# Mutating an antibody Fv against a GIY-YIG domain protein

The target is a GIY-YIG domain-containing protein from a Nitrospinota bacterium.

Target sequence: MTDSGLYAIVLSLSRPKRVKVGKRGVSDFEKGTYIYIGSGRRNLSKRIARHKRSEKTFRWHIDYFRNHCRWVGALVYTDIVDECELAMRIEKAISGARHHKRFGASDCRCKGHLVFTGVTAEAAMRMIEYKI

Starting Fv, with the heavy chain (HC) and light chain (LC) each numbered sequentially: VH: EVQLQESGPSLVKPSQTLSLTCSVTGDSVSKSSWSWIRKFPGNKLEYMGYISSSEFTLYHPSLKSRISITRDTSKNQYYLQLNSVTTEDTATYYCASNKLDVWGAGTTVTVSS VL: DIVLTQSPATLSVTPGDSVSLSCRASQSVDNDLHWYQQKSHESPRLLIKYASTLESGIPSRFSGSGSGTDFTLSINSVETEDFGMYFCQQFKTPLITFGGGTKLEIK

All structures and binding outcomes here are computed predictions, and none was measured in the lab.

## CDR-L1 and CDR-H1

The LC D32Y mutant behaved as an improved binder in the prediction and replaced the starting design as the template. In CDR-L1, D32 had formed a salt bridge with target K131. The tyrosine lay against that lysine instead, and the backbone of LC K92 gained a hydrogen bond to it. Lysine carries a long hydrocarbon stem beneath its charge, and covering that with a ring may have been worth more than an exposed ion pair.

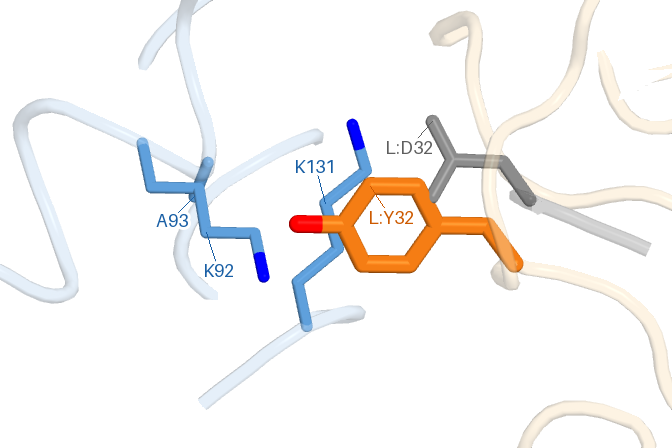
LC D32Y beside target K92, A93 and K131, with the old side chain gray, the new one orange and target residues blue. Dashes in these pictures mark polar contacts in a single prediction; the text follows the consensus of the predictions, so the two can differ.

HC S33A left predicted binding essentially unchanged, so the template kept its serine. Both residues only grazed target E129 from CDR-H1, suggesting that the hydroxyl contributed little. New contacts from HC S53 to E129 and from LC H34 to target Y130 brought no clear benefit.

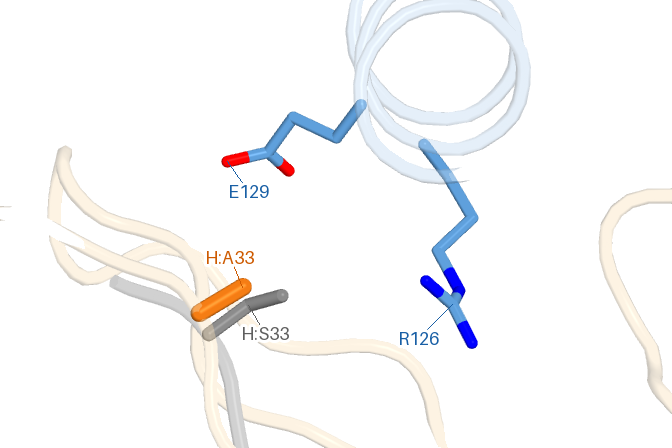
HC S33A with target R126 and E129.

With HC S33T, predicted affinity went down, and the mutation was dropped. Threonine made more contact than serine had, resting against target R126 and hydrogen bonding to E129, while the HC N98 backbone gained a bond to R126. These contacts did not explain the loss, though a branched side chain may have fitted awkwardly where serine and alanine were comfortable.

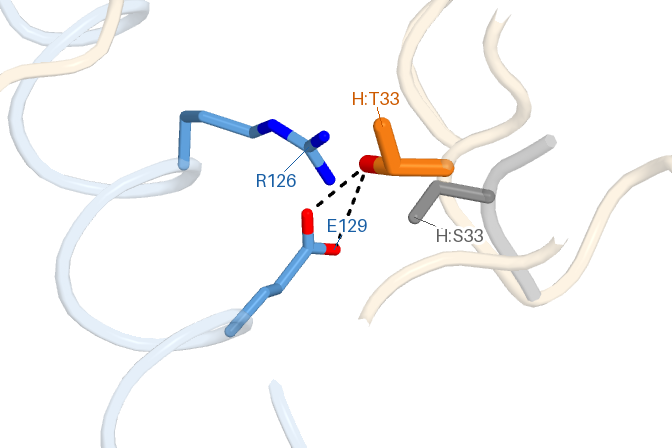
HC S33T next to target R126 and E129.

## CDR-L3 and CDR-H3

LC P94A yielded a binder predicted to grip the target more firmly, and it became the template. The CDR-L3 proline had touched target A123 and M127, whereas alanine touched A123 and R126. Elsewhere, the HC N98 backbone bonded to R126, and HC K99 and LC H34 settled against target Y130. Removing the ring probably let the target helix seat more closely against both chains.

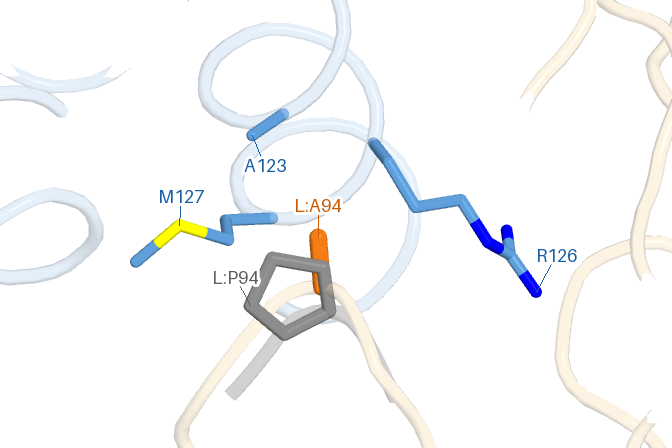
LC P94A facing target A123, R126 and M127.

The HC L100Y mutant behaved as a severely compromised binder in the model and was discarded. The CDR-H3 leucine had nestled against target Y130. The mutant could not be placed reliably on the target, so its contacts were unknown, but a larger, rigid ring with a polar tip plausibly did not fit there.

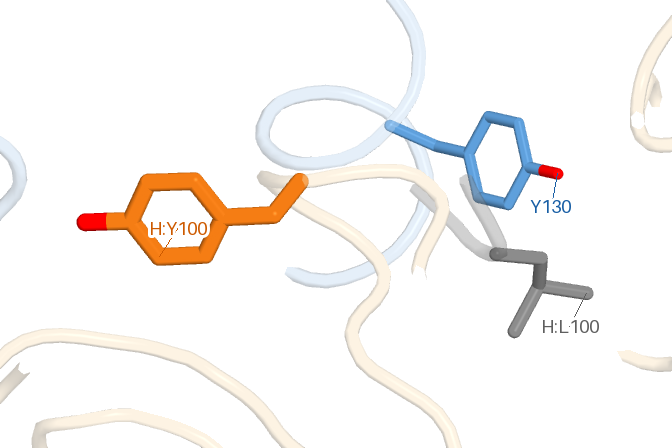
HC L100Y near target Y130, with the mutant laid onto the template's pose.

## CDR-H2 and the surrounding loops

HC F56M made no real difference to predicted binding and was not kept. In CDR-H2, phenylalanine had covered target V72, E122 and M125. Methionine retained E122 and M125, while HC Y50 gained contact with target E129 and HC L58 with E122. The position apparently did not need an aromatic ring.

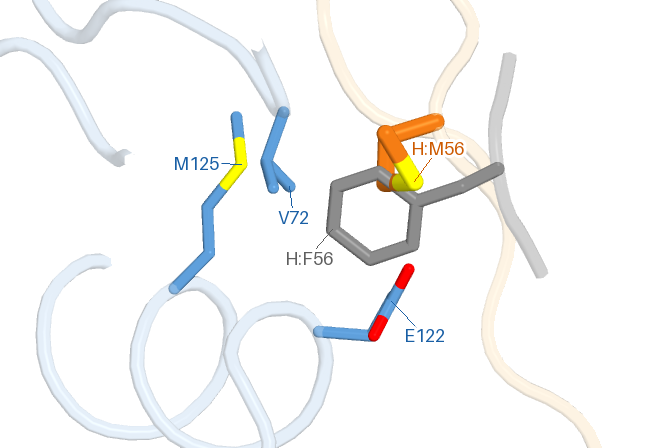
HC F56M with target V72, E122 and M125.

For the mutant combining HC S52N, S54V and F56I, predicted affinity went up, and all three entered the template. S52 had only brushed target E129, but asparagine lay against it and formed a hydrogen bond. V54, like the serine before it, made only light contact, near target A74 and M125. I56 kept target V72 and E122 but gave up M125.

HC Y50 and L58 gained the same contacts as in the previous mutant, and LC A94 reached target M127. An amide suits a glutamate, and aliphatic side chains suit this partly hydrophobic patch, but no one mutation could be given the credit.

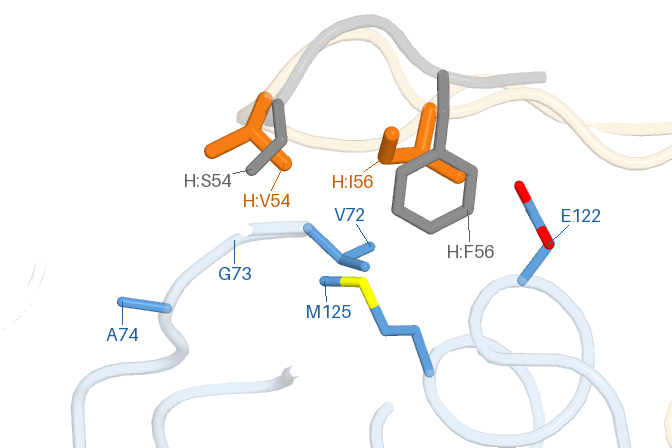
HC F56I and S54V beside target V72, G73, A74, E122 and M125.

LC Y50K gave a binder expected to hold the target about as firmly as the template, which stayed as it was. The CDR-L2 tyrosine had hydrogen bonded to the backbone of target K131, and lysine hardly reached that residue. This bond therefore seemed dispensable.

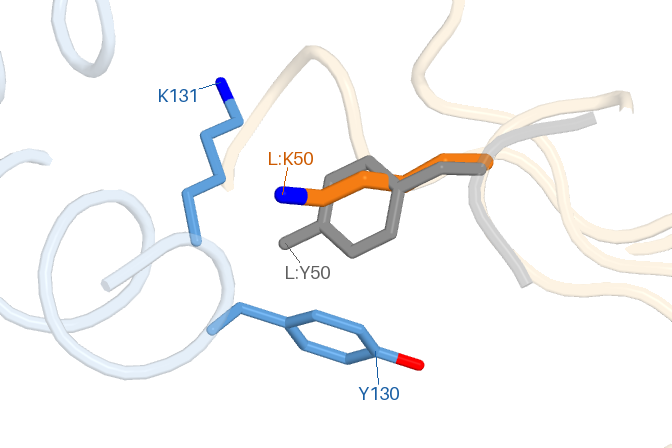
LC Y50K near target Y130 and K131.

The mutant carrying HC S33A, N52S and E55G with LC L95Q was modelled as an improved binder and became the template. A33 lost the hydrogen bond that S33 had by then formed with target E129. Returning HC position 52 to serine also gave up a bond to E129, in exchange for contact with target M125. Neither HC position 55 nor LC position 95 touched the target consistently, before or after.

HC S53 took over at E129, bonding through both backbone and side chain. HC Y50 lay less closely against E129 but gained a bond to the backbone of target R126, and LC A94 lost M127. Smaller residues, including a flexible glycine, may have let CDR-H2 settle better. S33A alone had been neutral on an earlier template, and the other mutations were not isolated.

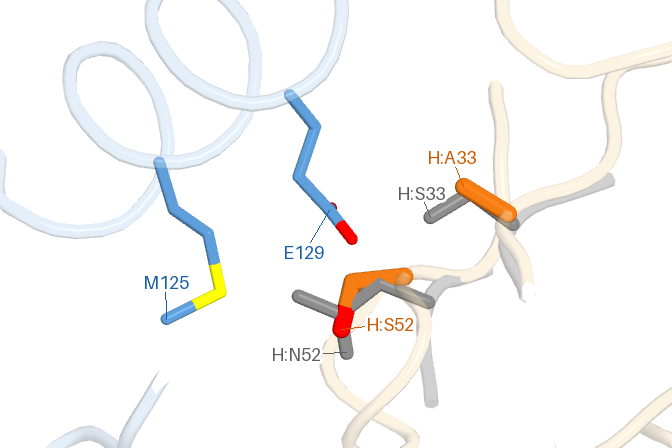
HC N52S and S33A with target M125 and E129.

LC K92S left modelled binding about where it was and was not carried forward. This CDR-L3 position bonded to target K131 through its backbone, which serine could do as well as lysine. The neighbouring LC F91 lost its own backbone bond to K131 at no evident cost.

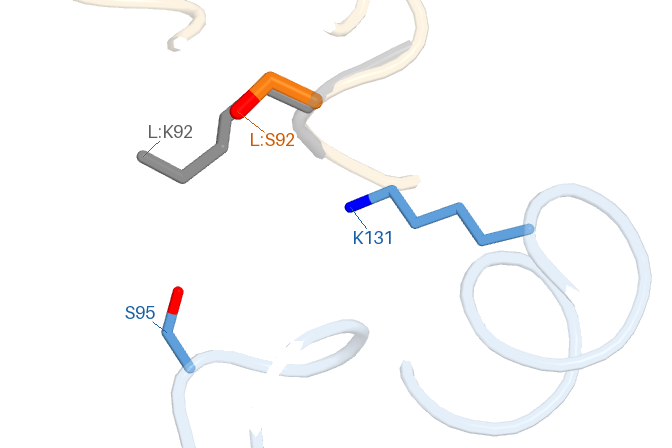
LC K92S beside target S95 and K131.

## The loops around target R126, E129 and Y130

With HC S52V, N98F and L100Q plus LC A94L, predicted affinity fell sharply, and the set was rejected. N98 had hydrogen bonded to target R126 and the backbone of E129, while phenylalanine merely leaned on E129 and Y130. Q100 replaced leucine's nonpolar contact with Y130 by a hydrogen bond. V52 left target M125 and only skimmed R126, and L94 traded target A123 for M127.

The whole pose shifted. LC D30 met target K92 and LC Y50 met target K131, but HC Y47 and Y50 lost their bonds to R126, and HC Y50 also lost its bond to E129. Dismantling this polar network was a likely cause, though the blame could not be divided.

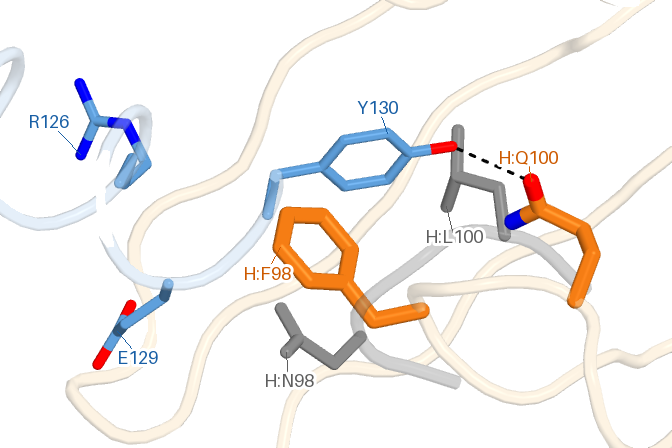
HC N98F and L100Q against target R126, E129 and Y130.

Together, HC Y50P, S53I, L58E and L100F yielded a binder predicted to grip far less firmly, so the template stood. P50 still touched target R126 but could not make tyrosine's hydrogen bonds to it and to E129. I53 lay against E129 and kept only the backbone bond. E58 moved from target E122 to bond with the A123 backbone, staying against R126, and F100 scarcely reached Y130.

HC Y47 and N98 also lost their bonds to R126. New bonds from HC K99 to the backbones of E129 and Y130 evidently did not compensate.

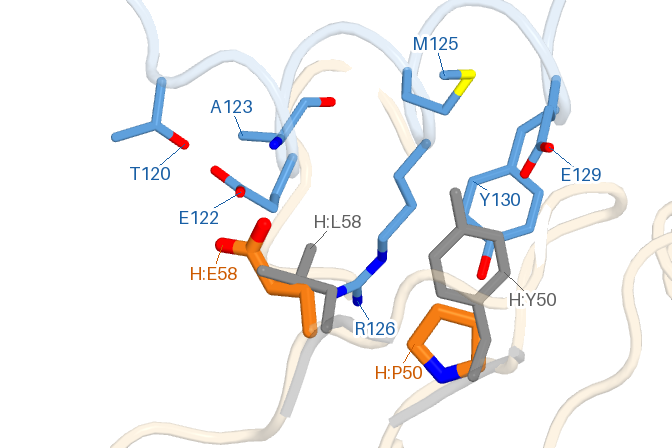
HC L58E and Y50P among target E122, A123, M125, R126, E129 and Y130.

The mutant with HC Y50L, L58R and N98K plus LC Q89D came out as a badly compromised binder in the prediction and was set aside. No trustworthy pose emerged. In the template, HC Y50 and N98 had bonded to target R126 and E129, L58 had lain against E122 and R126, and LC Q89 had bonded to Y130. Replacing those partners while adding positive charges near R126 could well have been too disruptive.

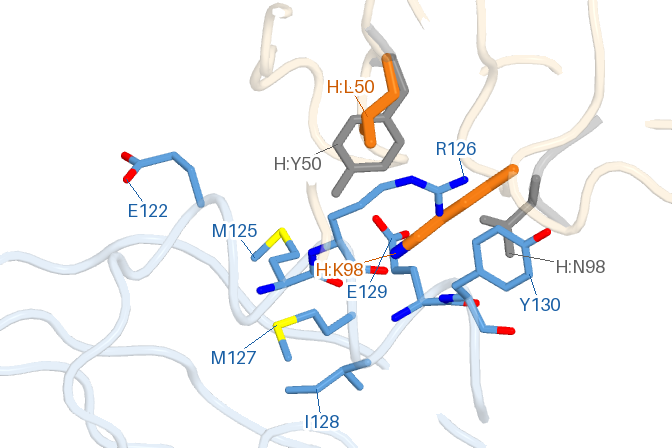
HC N98K and Y50L near target R126, E129 and Y130, with the mutant superimposed on the template's pose.

LC A94L on its own greatly weakened predicted binding, and alanine stayed. Leucine kept target A123 and R126 and added M127. However, HC Y50 lost its bond to the R126 backbone, the HC N98 backbone let go of R126, and LC H34 left target Y130. Since alanine had also beaten proline, bulk here probably propped the helix away from its other partners. This mutation might also have accounted for much of the loss in the earlier set containing it.

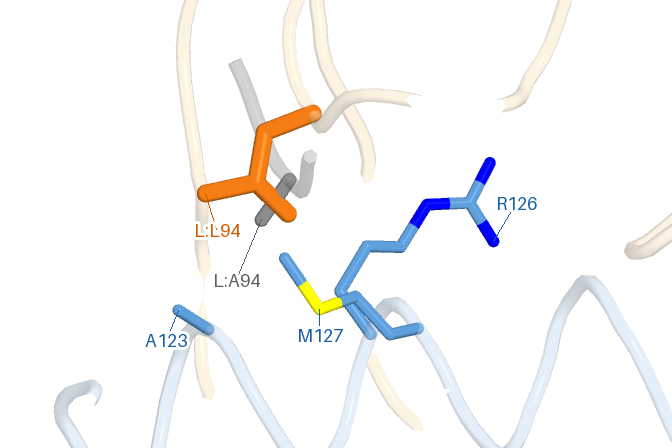
LC A94L facing target A123, R126 and M127.

For HC S52P, L58F and N98T with LC I96V, expected affinity dropped steeply, and none was kept. T98 retained the backbone bond to target R126 and contact with E129, but lacked asparagine's side-chain bonds. P52 loosened the contact with target M125, F58 exchanged R126 for A123, and V96 still touched Y130.

The HC S53 backbone released E129 and HC V54 left M125, while HC Y47 gained contact with R126 and LC A94 with M127. Proline may have distorted CDR-H2, compounding the loss of the N98 amide.

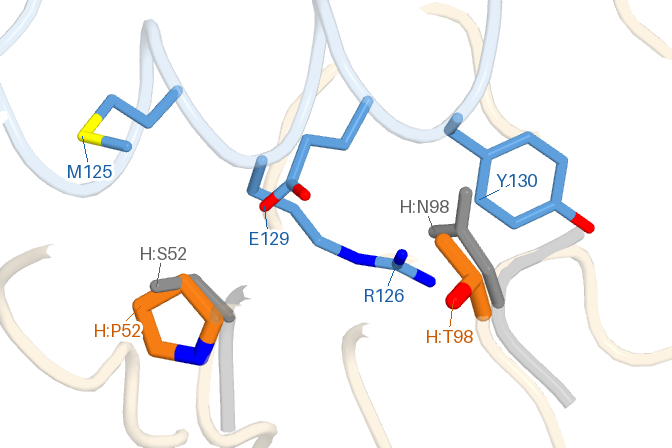
HC N98T and S52P with target M125, R126, E129 and Y130.

HC S52G with LC Y50F and I96T gave a binder predicted to hold on less firmly, and it was not adopted. G52 lost target M125, F50 lacked the hydroxyl for bonding to the K131 backbone, and T96 left Y130 and only grazed R126. HC Y47 gained contact with R126, but the HC N98 backbone lost its bond there. Because LC Y50K had been tolerated, the lost contacts with M125 and Y130 were the likelier causes.

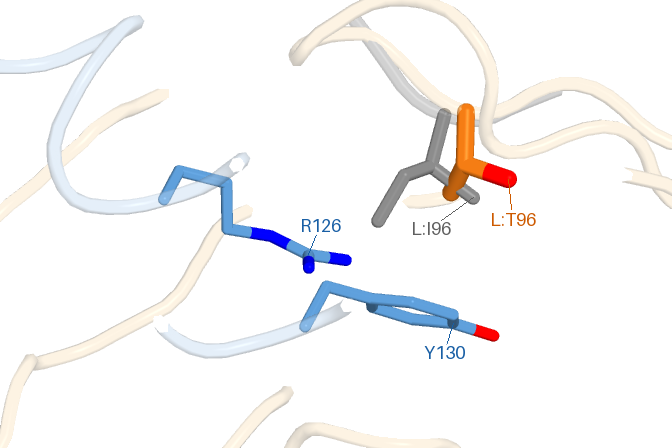
LC I96T near target R126 and Y130.

The mutant combining HC S35E, Y50L and S53I with LC T93R behaved as a much poorer binder in the model and was rejected. E35 formed a salt bridge with target R126, which serine had hardly reached. L50 stayed against R126 but lost tyrosine's bonds to it and to E129, and I53 kept only its backbone bond to E129. R93, like threonine, was marginal at target M127. HC N98 also lost its bonds to R126, and HC L58 left E122. The salt bridge apparently could not replace that network.

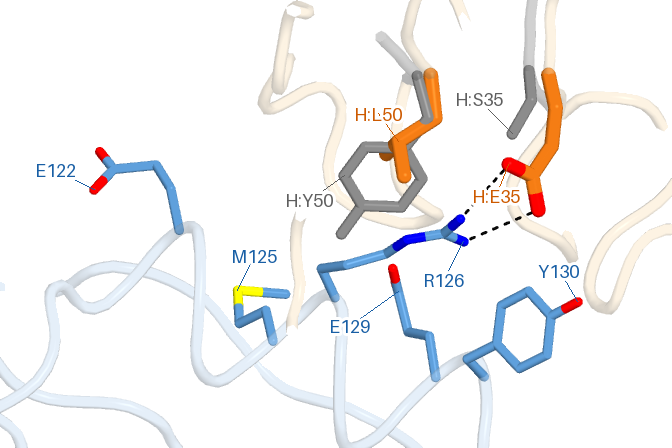
HC Y50L and S35E among target E122, M125, R126, E129 and Y130.

## What this target wants from a binder

The best design was the template formed when HC S33A, N52S, E55G and LC L95Q were added. It differed from the start by HC S33A, S54V, E55G and F56I and LC D32Y, P94A and L95Q. It was predicted to bind far better than the start, with a confidently modelled interface.

Final Fv: VH: EVQLQESGPSLVKPSQTLSLTCSVTGDSVSKSAWSWIRKFPGNKLEYMGYISSVGITLYHPSLKSRISITRDTSKNQYYLQLNSVTTEDTATYYCASNKLDVWGAGTTVTVSS VL: DIVLTQSPATLSVTPGDSVSLSCRASQSVDNYLHWYQQKSHESPRLLIKYASTLESGIPSRFSGSGSGTDFTLSINSVETEDFGMYFCQQFKTAQITFGGGTKLEIK

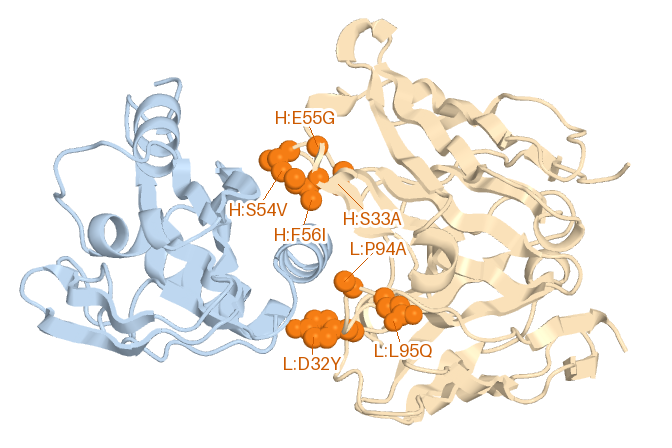
The whole final complex, with the target pale blue, the binder pale orange and side chains that differ from the start as orange spheres.

The predictions favored neutral hydrogen-bonding partners for target R126 and E129, supplied by HC Y47, Y50, S53 and N98. Every mutant replacing HC Y50 or N98 fared far worse, although always alongside other mutations. Target Y130 was best served by aliphatic HC L100 and LC I96, with LC H34 and F91 alongside and LC Q89 providing a hydrogen bond. At target K131, tyrosine at LC 32 was preferred to an acid, while LC 50 and 92 tolerated substitution.

Target E122 and M125 accepted hydrophobic residues at HC 54, 56 and 58, and small side chains suited HC 33 and LC 94. The predictions argued against threonine at HC 33, leucine at LC 94, an aromatic ring at HC 100, and added contacts that came at the expense of the hydrogen bonds around R126.